Side-chain changes in a minibinder against glycolipid transfer protein

Target, glycolipid transfer protein: MALLAEHLLKPLPADKQIETGPFLEAVSHLPPFFDCLGSPVFTPIKADISGNITKIKAVYDTNPGKFRTLQNILEVEKEMGLRFIQVFLQSICDGERDENHPNLIRVNATKAYEMALKKYHGWIVQKVFQAALYAAPYKSDFLKALSKGQNVTEEECLEKTRLFLVNYTATIDAIYEMYTKMNAELNYTV

Starting minibinder, 63 residues: SLSFKELLRQYGFSEKTVEEYTRIYNRVLEAYRNGEDEDEDMTEEELKIRVAEYFAEYKRLNQ

Predicted complex (target, then binder):
Amino acid sequence: MALLAEHLLKPLPADKQIETGPFLEAVSHLPPFFDCLGSPVFTPIKADISGNITKIKAVYDTNPGKFRTLQNILEVEKEMGLRFIQVFLQSICDGERDENHPNLIRVNATKAYEMALKKYHGWIVQKVFQAALYAAPYKSDFLKALSKGQNVTEEECLEKTRLFLVNYTATIDAIYEMYTKMNAELNYTV
Amino acid sequence: SLSFKELLRQYGFSEKTVEEYTRIYNRVLEAYRNGEDEDEDMTEEELKIRVAEYFAEYKRLNQ
Repeated sequence: MALLAEHLLKPLPADKQIETGPFLEAVSHLPPFFDCLGSPVFTPIKADISGNITKIKAVYDTNPGKFRTLQNILEVEKEMGLRFIQVFLQSICDGERDENHPNLIRVNATKAYEMALKKYHGWIVQKVFQAALYAAPYKSDFLKALSKGQNVTEEECLEKTRLFLVNYTATIDAIYEMYTKMNAELNYTV
Repeated sequence: SLSFKELLRQYGFSEKTVEEYTRIYNRVLEAYRNGEDEDEDMTEEELKIRVAEYFAEYKRLNQ
């Protein structure tokens, strides 16, 4: 099956508590996603995600009981690279396309960049990404790379990706809500 | 002063990587020369160095 569907996240519970161990295990399989995009511009983003996973795991391993949920870990940061993955995959699954270049993933990668990463980059880095995304690969090549080693059709790959996105999107939204709430509370204490 | 490729080689990138990054840099340089730099008094030399530093920073982080 698609690599993503073999590492589903747990359903987000009503209290939005995210269990640290299962979260780290599931997202540890995501950094290779950036190798499917066909550009070295994403190597820093891939490395940042891997580094954040390692950092959180190091904290978790000191006391798994104390750090049972991500909410117990004060060093959890906004996961911009995980948001990029979420926006990109959802855009692909929703069939979003550029009518002038319907076979390229350029519009999908551009949307994900603008929503997840762009506001954290200065002008130079934004132009670097724009230049790289202009040469985006074909959608069929991306989906083949994403399902590497699986004997699946493109539609089967998309269905497995939609399955992955159900809990993934809810989990990423909860992480962003947690981070935003912390920053809003700081603004109101002054 | 070093060319963009020479600068990347000093950082230890392979020739394959140097060629890939140079293609990206040339598009950024084209945008700069066409006046798409909105708020910088940046020279072409400074642009070259800052683009190379973006690529080099993550090489250090992964060593």

The site comprised two helical stretches of the target. One held Pro40, Val41, Thr43, Pro44 and Ala47. The other ran from Trp123 to Ala135 and offered mostly nonpolar side chains, along with the positive charge of Lys127.

In the starting binder, helix 2 laid Tyr21 on target Pro40, while its Ile24, Arg27 and Val28 together covered target Lys127, Val128, Ala131 and Tyr134. The following loop met target Trp123, Ile124 and Lys127, and helix 3 reached from target Ile124 across to target Pro44. Nothing here rests on measurement, as every structure and outcome was computed. Each candidate was made from the best design so far, called the reference, and compared with it.

1. Leu47Phe weakened predicted binding. This helix 3 position rested on target Ile124 with either side chain. Elsewhere, binder Ile24 came off target Val128, and binder Glu36 traded its salt bridge with target Lys127 for a backbone hydrogen bond. The larger, rigid ring may have shifted how the binder sat. Leucine was retained.

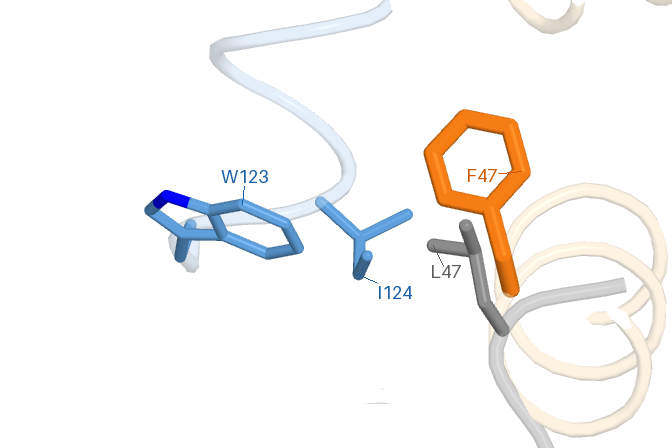
Leu47Phe beside target Trp123 and Ile124, with the old side chain in gray, the new one in orange and target residues in blue. Each close-up shows one of several predicted models, with close polar atoms joined by dashes; the discussion ignores those that don't recur across predictions.

2. Ile24Ser and Glu36Met, made together, gave a predicted loss. In the reference, Ile24 on helix 2 lay against target Val128, while Glu36 in the loop formed a backbone hydrogen bond to target Trp123 and a salt bridge with target Lys127. The candidate could not be placed reliably on the target, so its contacts were unknown. Serine removed nonpolar surface and methionine removed a charge, and either could have been responsible. Neither was kept.

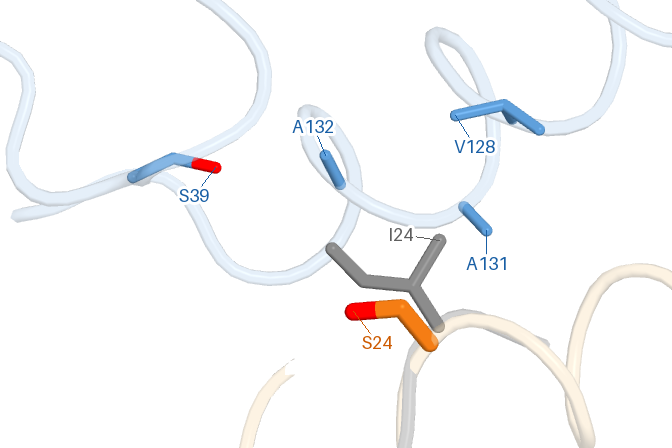
Ile24Ser, with the candidate laid onto the earlier design's pose, near target Ser39, Val128, Ala131 and Ala132.

3. With Tyr32Arg, computed binding went down. The helix 2 tyrosine had only grazed target Trp123, and the arginine version yielded no dependable bound arrangement. So light a contact did little to explain the loss, although a new positive charge in the region of target Lys127 may have been unfavorable. The starting design remained the reference.

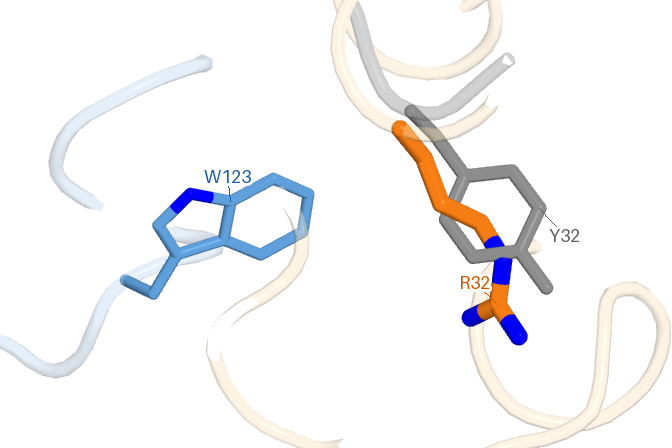
Tyr32Arg next to target Trp123.

4. Glu36Asp left predicted binding about the same. Aspartate kept the negative charge but was one carbon shorter, and it merely brushed target Lys127, without the salt bridge or the backbone hydrogen bond to target Trp123. Meanwhile, binder Tyr32 settled against target Trp123 and binder Asn62 against target Thr43. These contacts may have offset the losses, or the polar bonds may have contributed little. The change was not adopted.

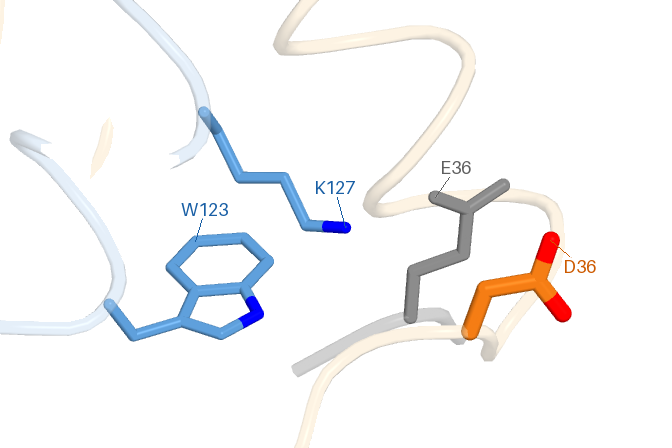
Glu36Asp with target Trp123 and Lys127.

5. Ile24His was predicted to impair binding. Isoleucine had supplied a branched hydrocarbon partner for target Val128, whereas histidine left the binder's placement uncertain. A polar ring probably suited this nonpolar patch poorly. That reading also fitted the earlier serine candidate, though only here was position 24 changed alone. Ile24 stayed.

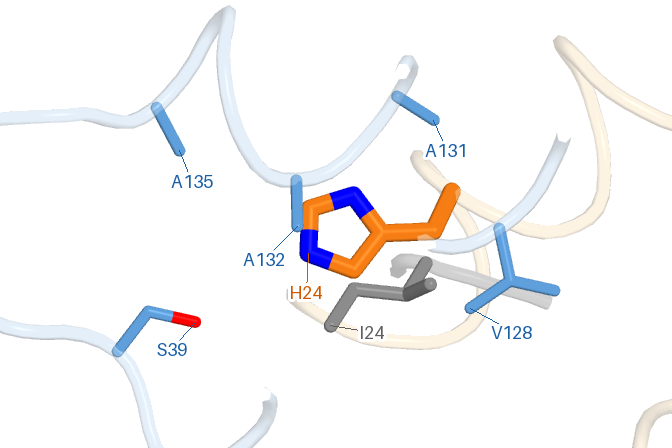
Ile24His among target Ser39, Val128, Ala131, Ala132 and Ala135.

6. Asp37Ala produced a predicted gain. This loop residue lay against target Trp123 both before and after, so the contacts alone did not account for the result. A methyl group was plausibly a better neighbor for the indole ring than a carboxylate, which is costly to shield from water. The candidate became the reference.

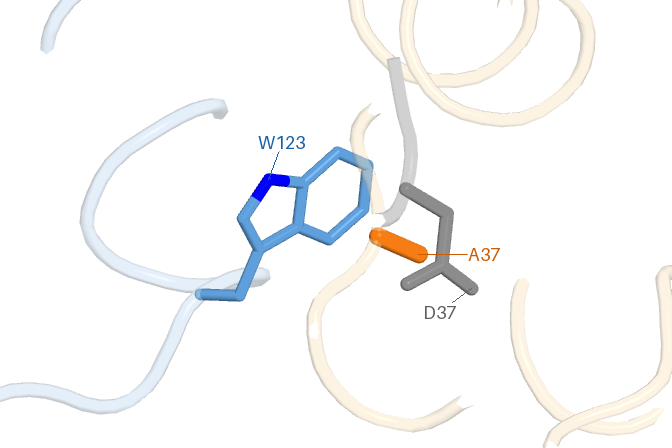
Asp37Ala alongside target Trp123.

7. Val28Trp made the modelled interaction far weaker. In the reference, this helix 2 valine was nestled against target Trp123, Lys127 and Val128. With tryptophan, no trustworthy complex emerged. The likely reason was size, since a space that fitted valine could hardly take a double ring without pushing the helices apart. The change was dropped.

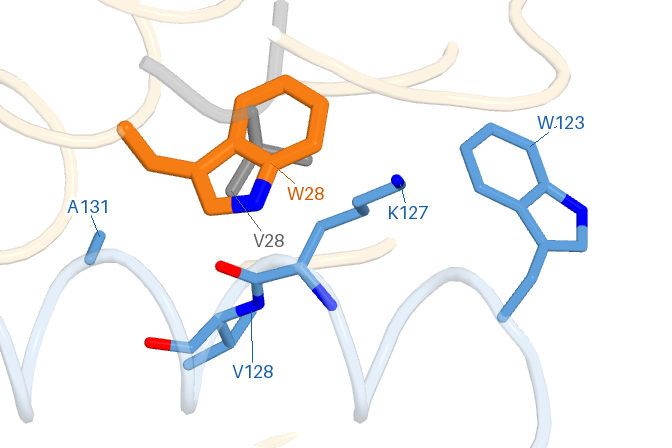
Val28Trp with target Trp123, Lys127, Val128 and Ala131.

8. With Tyr58Ile, computed binding went up by a large margin. The helix 3 tyrosine had made only glancing contact with target Thr43 in the reference, but isoleucine packed against target Pro40, Thr43 and Pro44. Its compact, branched shape apparently matched the proline rings and the threonine methyl group better than a long phenol did. Binder Phe55 lost its contact with target Val128, evidently a tolerable cost. Ile58 joined Ala37 in the reference.

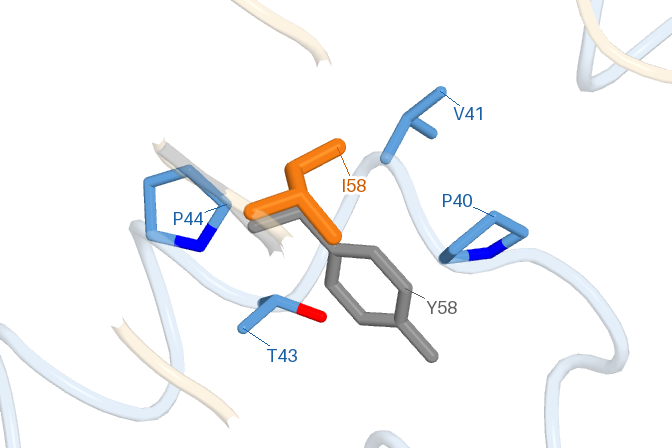
Tyr58Ile facing target Pro40, Val41, Thr43 and Pro44.

9. The pair Leu61His and Asn62Tyr led to weaker predicted binding. Near the end of helix 3, leucine had covered target Thr43, Pro44 and Ala47, of which histidine retained only Pro44. Tyrosine at position 62 leaned on target Thr43, which asparagine had hardly reached. Binder Phe55 regained target Val128, but binder Tyr54 lost its hydrogen bond to target Val41 and its packing on target Pro44, and binder Ile58 left target Thr43. Poorer coverage of this stretch may have caused the loss, which could not be assigned to either change alone. Both were discarded.

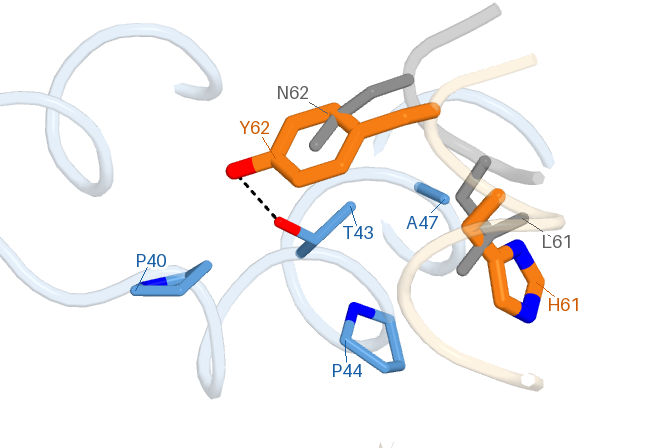
Leu61His and Asn62Tyr near target Pro40, Thr43, Pro44 and Ala47.

10. Arg27Met and Asn62Gln together were predicted to improve binding. On helix 2, methionine covered target Ala131 and Tyr134 as arginine had, but brought no charge to that largely nonpolar surface. On helix 3, glutamine, one carbon longer than asparagine, turned a marginal contact with target Thr43 into packing and a hydrogen bond. Either change could have supplied the gain, and both were carried into the new reference.

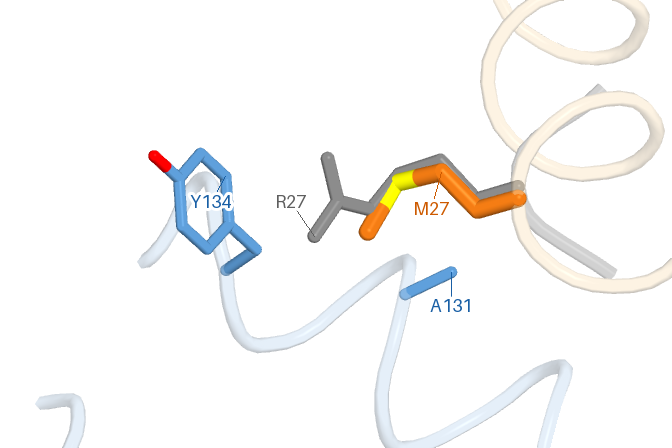
Arg27Met beside target Ala131 and Tyr134.

11. Tyr54Leu made no clear difference to computed binding. From helix 3, tyrosine had hydrogen-bonded to the backbone of target Val41 and touched target Pro44, Val125 and Val128. Leucine kept only the contact with target Val128. The ring and its hydrogen bond thus seemed to matter less than their many contacts suggested, perhaps because a hydroxyl must give up water to form such a bond. The reference kept Tyr54.

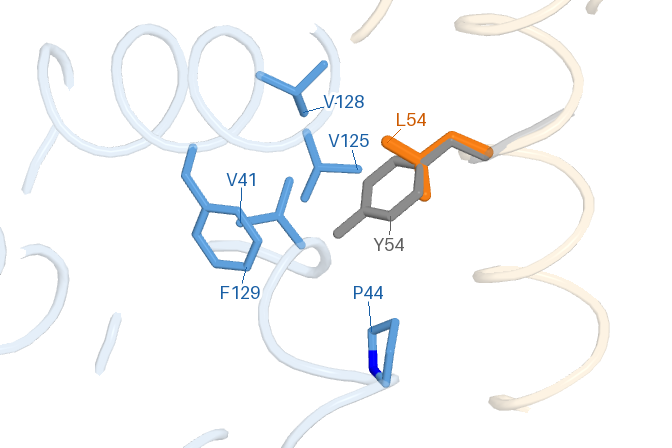
Tyr54Leu amid target Val41, Pro44, Val125, Val128 and Phe129.

12. After Gln62Met, the modelled interaction was about as strong as before. Methionine gave up the hydrogen bond to target Thr43 but still rested on that residue and also reached target Pro40. Elsewhere, binder Tyr32, Tyr54 and Leu61 lost contact with target Trp123, Pro44 and Thr43, respectively. Nonpolar packing at position 62 appeared able to stand in for the polar bond. Glutamine remained in place.

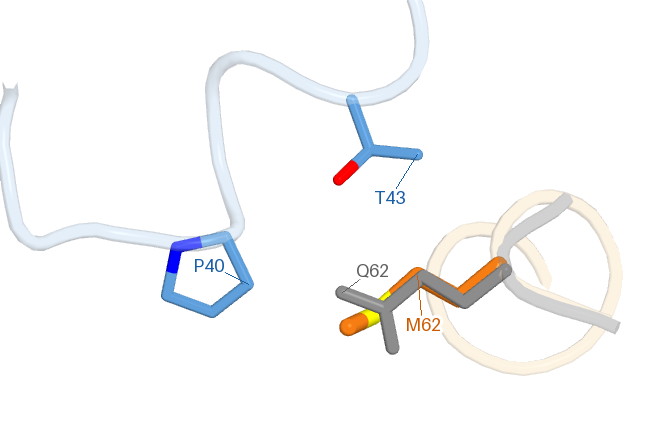
Gln62Met next to target Pro40 and Thr43.

13. Tyr54Val left predicted binding essentially level. Valine could not hydrogen-bond to target Val41, lost target Pro44, and only skimmed target Ile124, Val125 and Val128. Binder Ile58 picked up a contact with target Val41, possibly in compensation, while binder Tyr32 came away from target Trp123. As with leucine, a smaller nonpolar residue was tolerated here without benefit, and the reference stood.

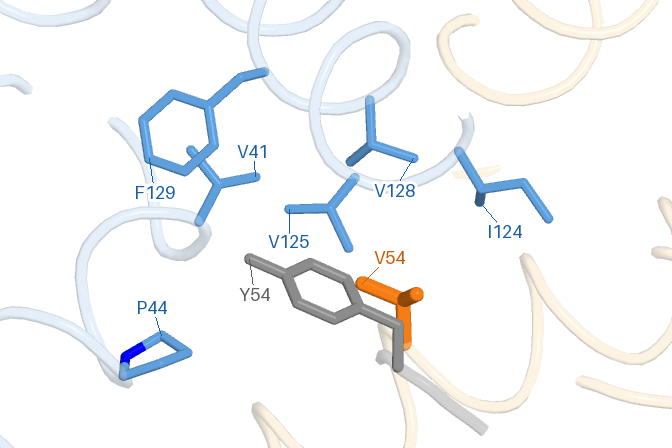
Tyr54Val with target Val41, Pro44, Ile124, Val125, Val128 and Phe129.

14. Glu38Ala brought neither a predicted gain nor a loss. The loop glutamate had lain against target Trp123, which the shorter alanine scarcely reached. Several other binder residues surrounded that tryptophan, which may explain why both the contact and the charge were dispensable. The change was not carried forward.

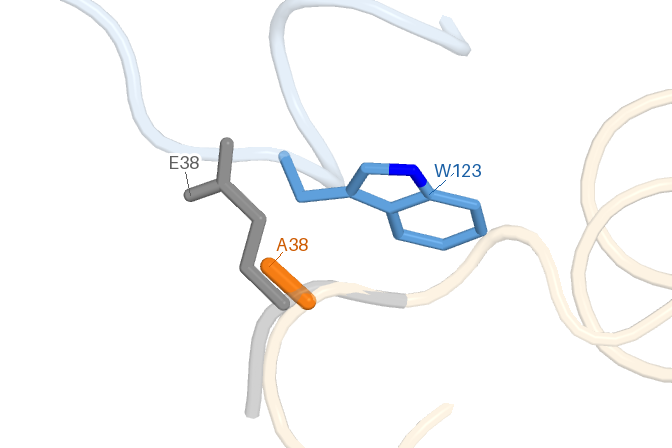
Glu38Ala near target Trp123.

15. With Leu47Trp, computed binding went down sharply. Tryptophan still met target Ile124, as leucine had, but binder Glu36 and Met42 no longer packed against target Trp123, and distant binder Gln62 lost its packing on target Thr43. Together with the phenylalanine result, this suggested that aromatic bulk at position 47 disturbed the wider fit even while the local contact survived. Leucine was again retained.

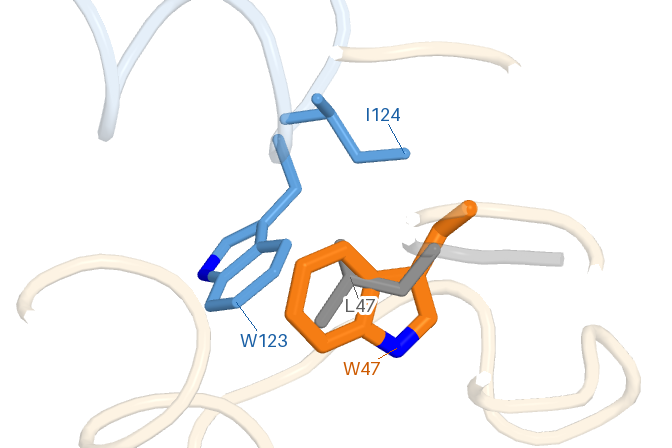
Leu47Trp beside target Trp123 and Ile124.

16. Tyr32Trp left the modelled interaction about unchanged. Either ring packed from helix 2 onto target Trp123, although with tryptophan binder Glu38 lost its own contact there. The larger ring may simply have redistributed the packing around a residue that was already well covered. The reference was kept.

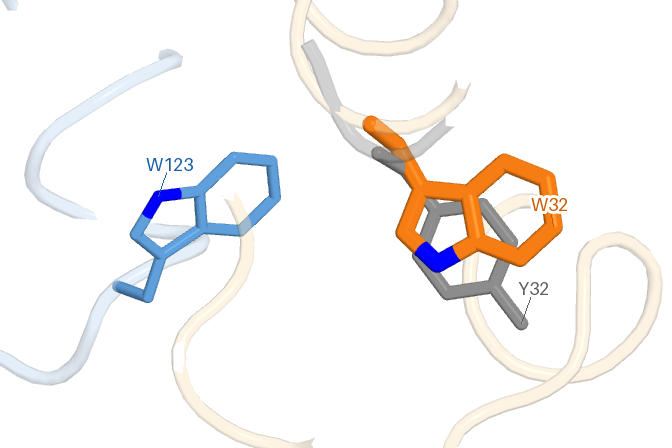
Tyr32Trp alongside target Trp123.

The best design overall was candidate 10, which carried Arg27Met, Asp37Ala, Tyr58Ile and Asn62Gln. Its predicted binding was far stronger than that of the starting design, and its interface was modelled with confidence.

Final sequence: SLSFKELLRQYGFSEKTVEEYTRIYNMVLEAYRNGEAEDEDMTEEELKIRVAEYFAEIKRLQQ

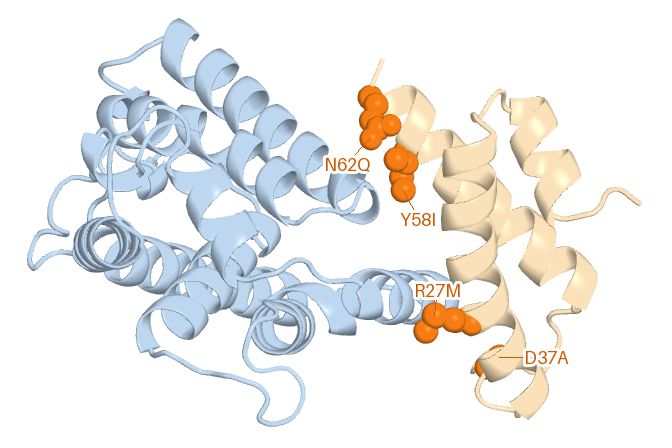
The whole final complex, with the target in pale blue, the binder in pale orange and the side chains that differ from the start as orange spheres.

For this target, the predictions favored closely fitting nonpolar side chains on both stretches of the site. Against target Pro40, Thr43 and Pro44, the clearest preference was for a compact, branched isoleucine at binder position 58. Beside it, the favored design had Leu61, reaching target Ala47, and a long, flexible residue at position 62, where glutamine and methionine did about equally well. On the other stretch, the predictions favored binder Ile24 and Val28 over target Val128, binder Leu47 on target Ile124, and a small, uncharged binder Ala37 against target Trp123. Binder Met27 suited target Ala131 and Tyr134, though it was only tested together with Gln62.

There was more latitude at other binder positions: 54 accepted leucine or valine, 32 tryptophan, 36 aspartate and 38 alanine, even where a hydrogen bond or salt bridge was lost. The predictions argued most strongly against tryptophan at binder positions 28 and 47, and also against phenylalanine at 47, histidine at 24, arginine at 32, and the pairs Ser24 with Met36 and His61 with Tyr62.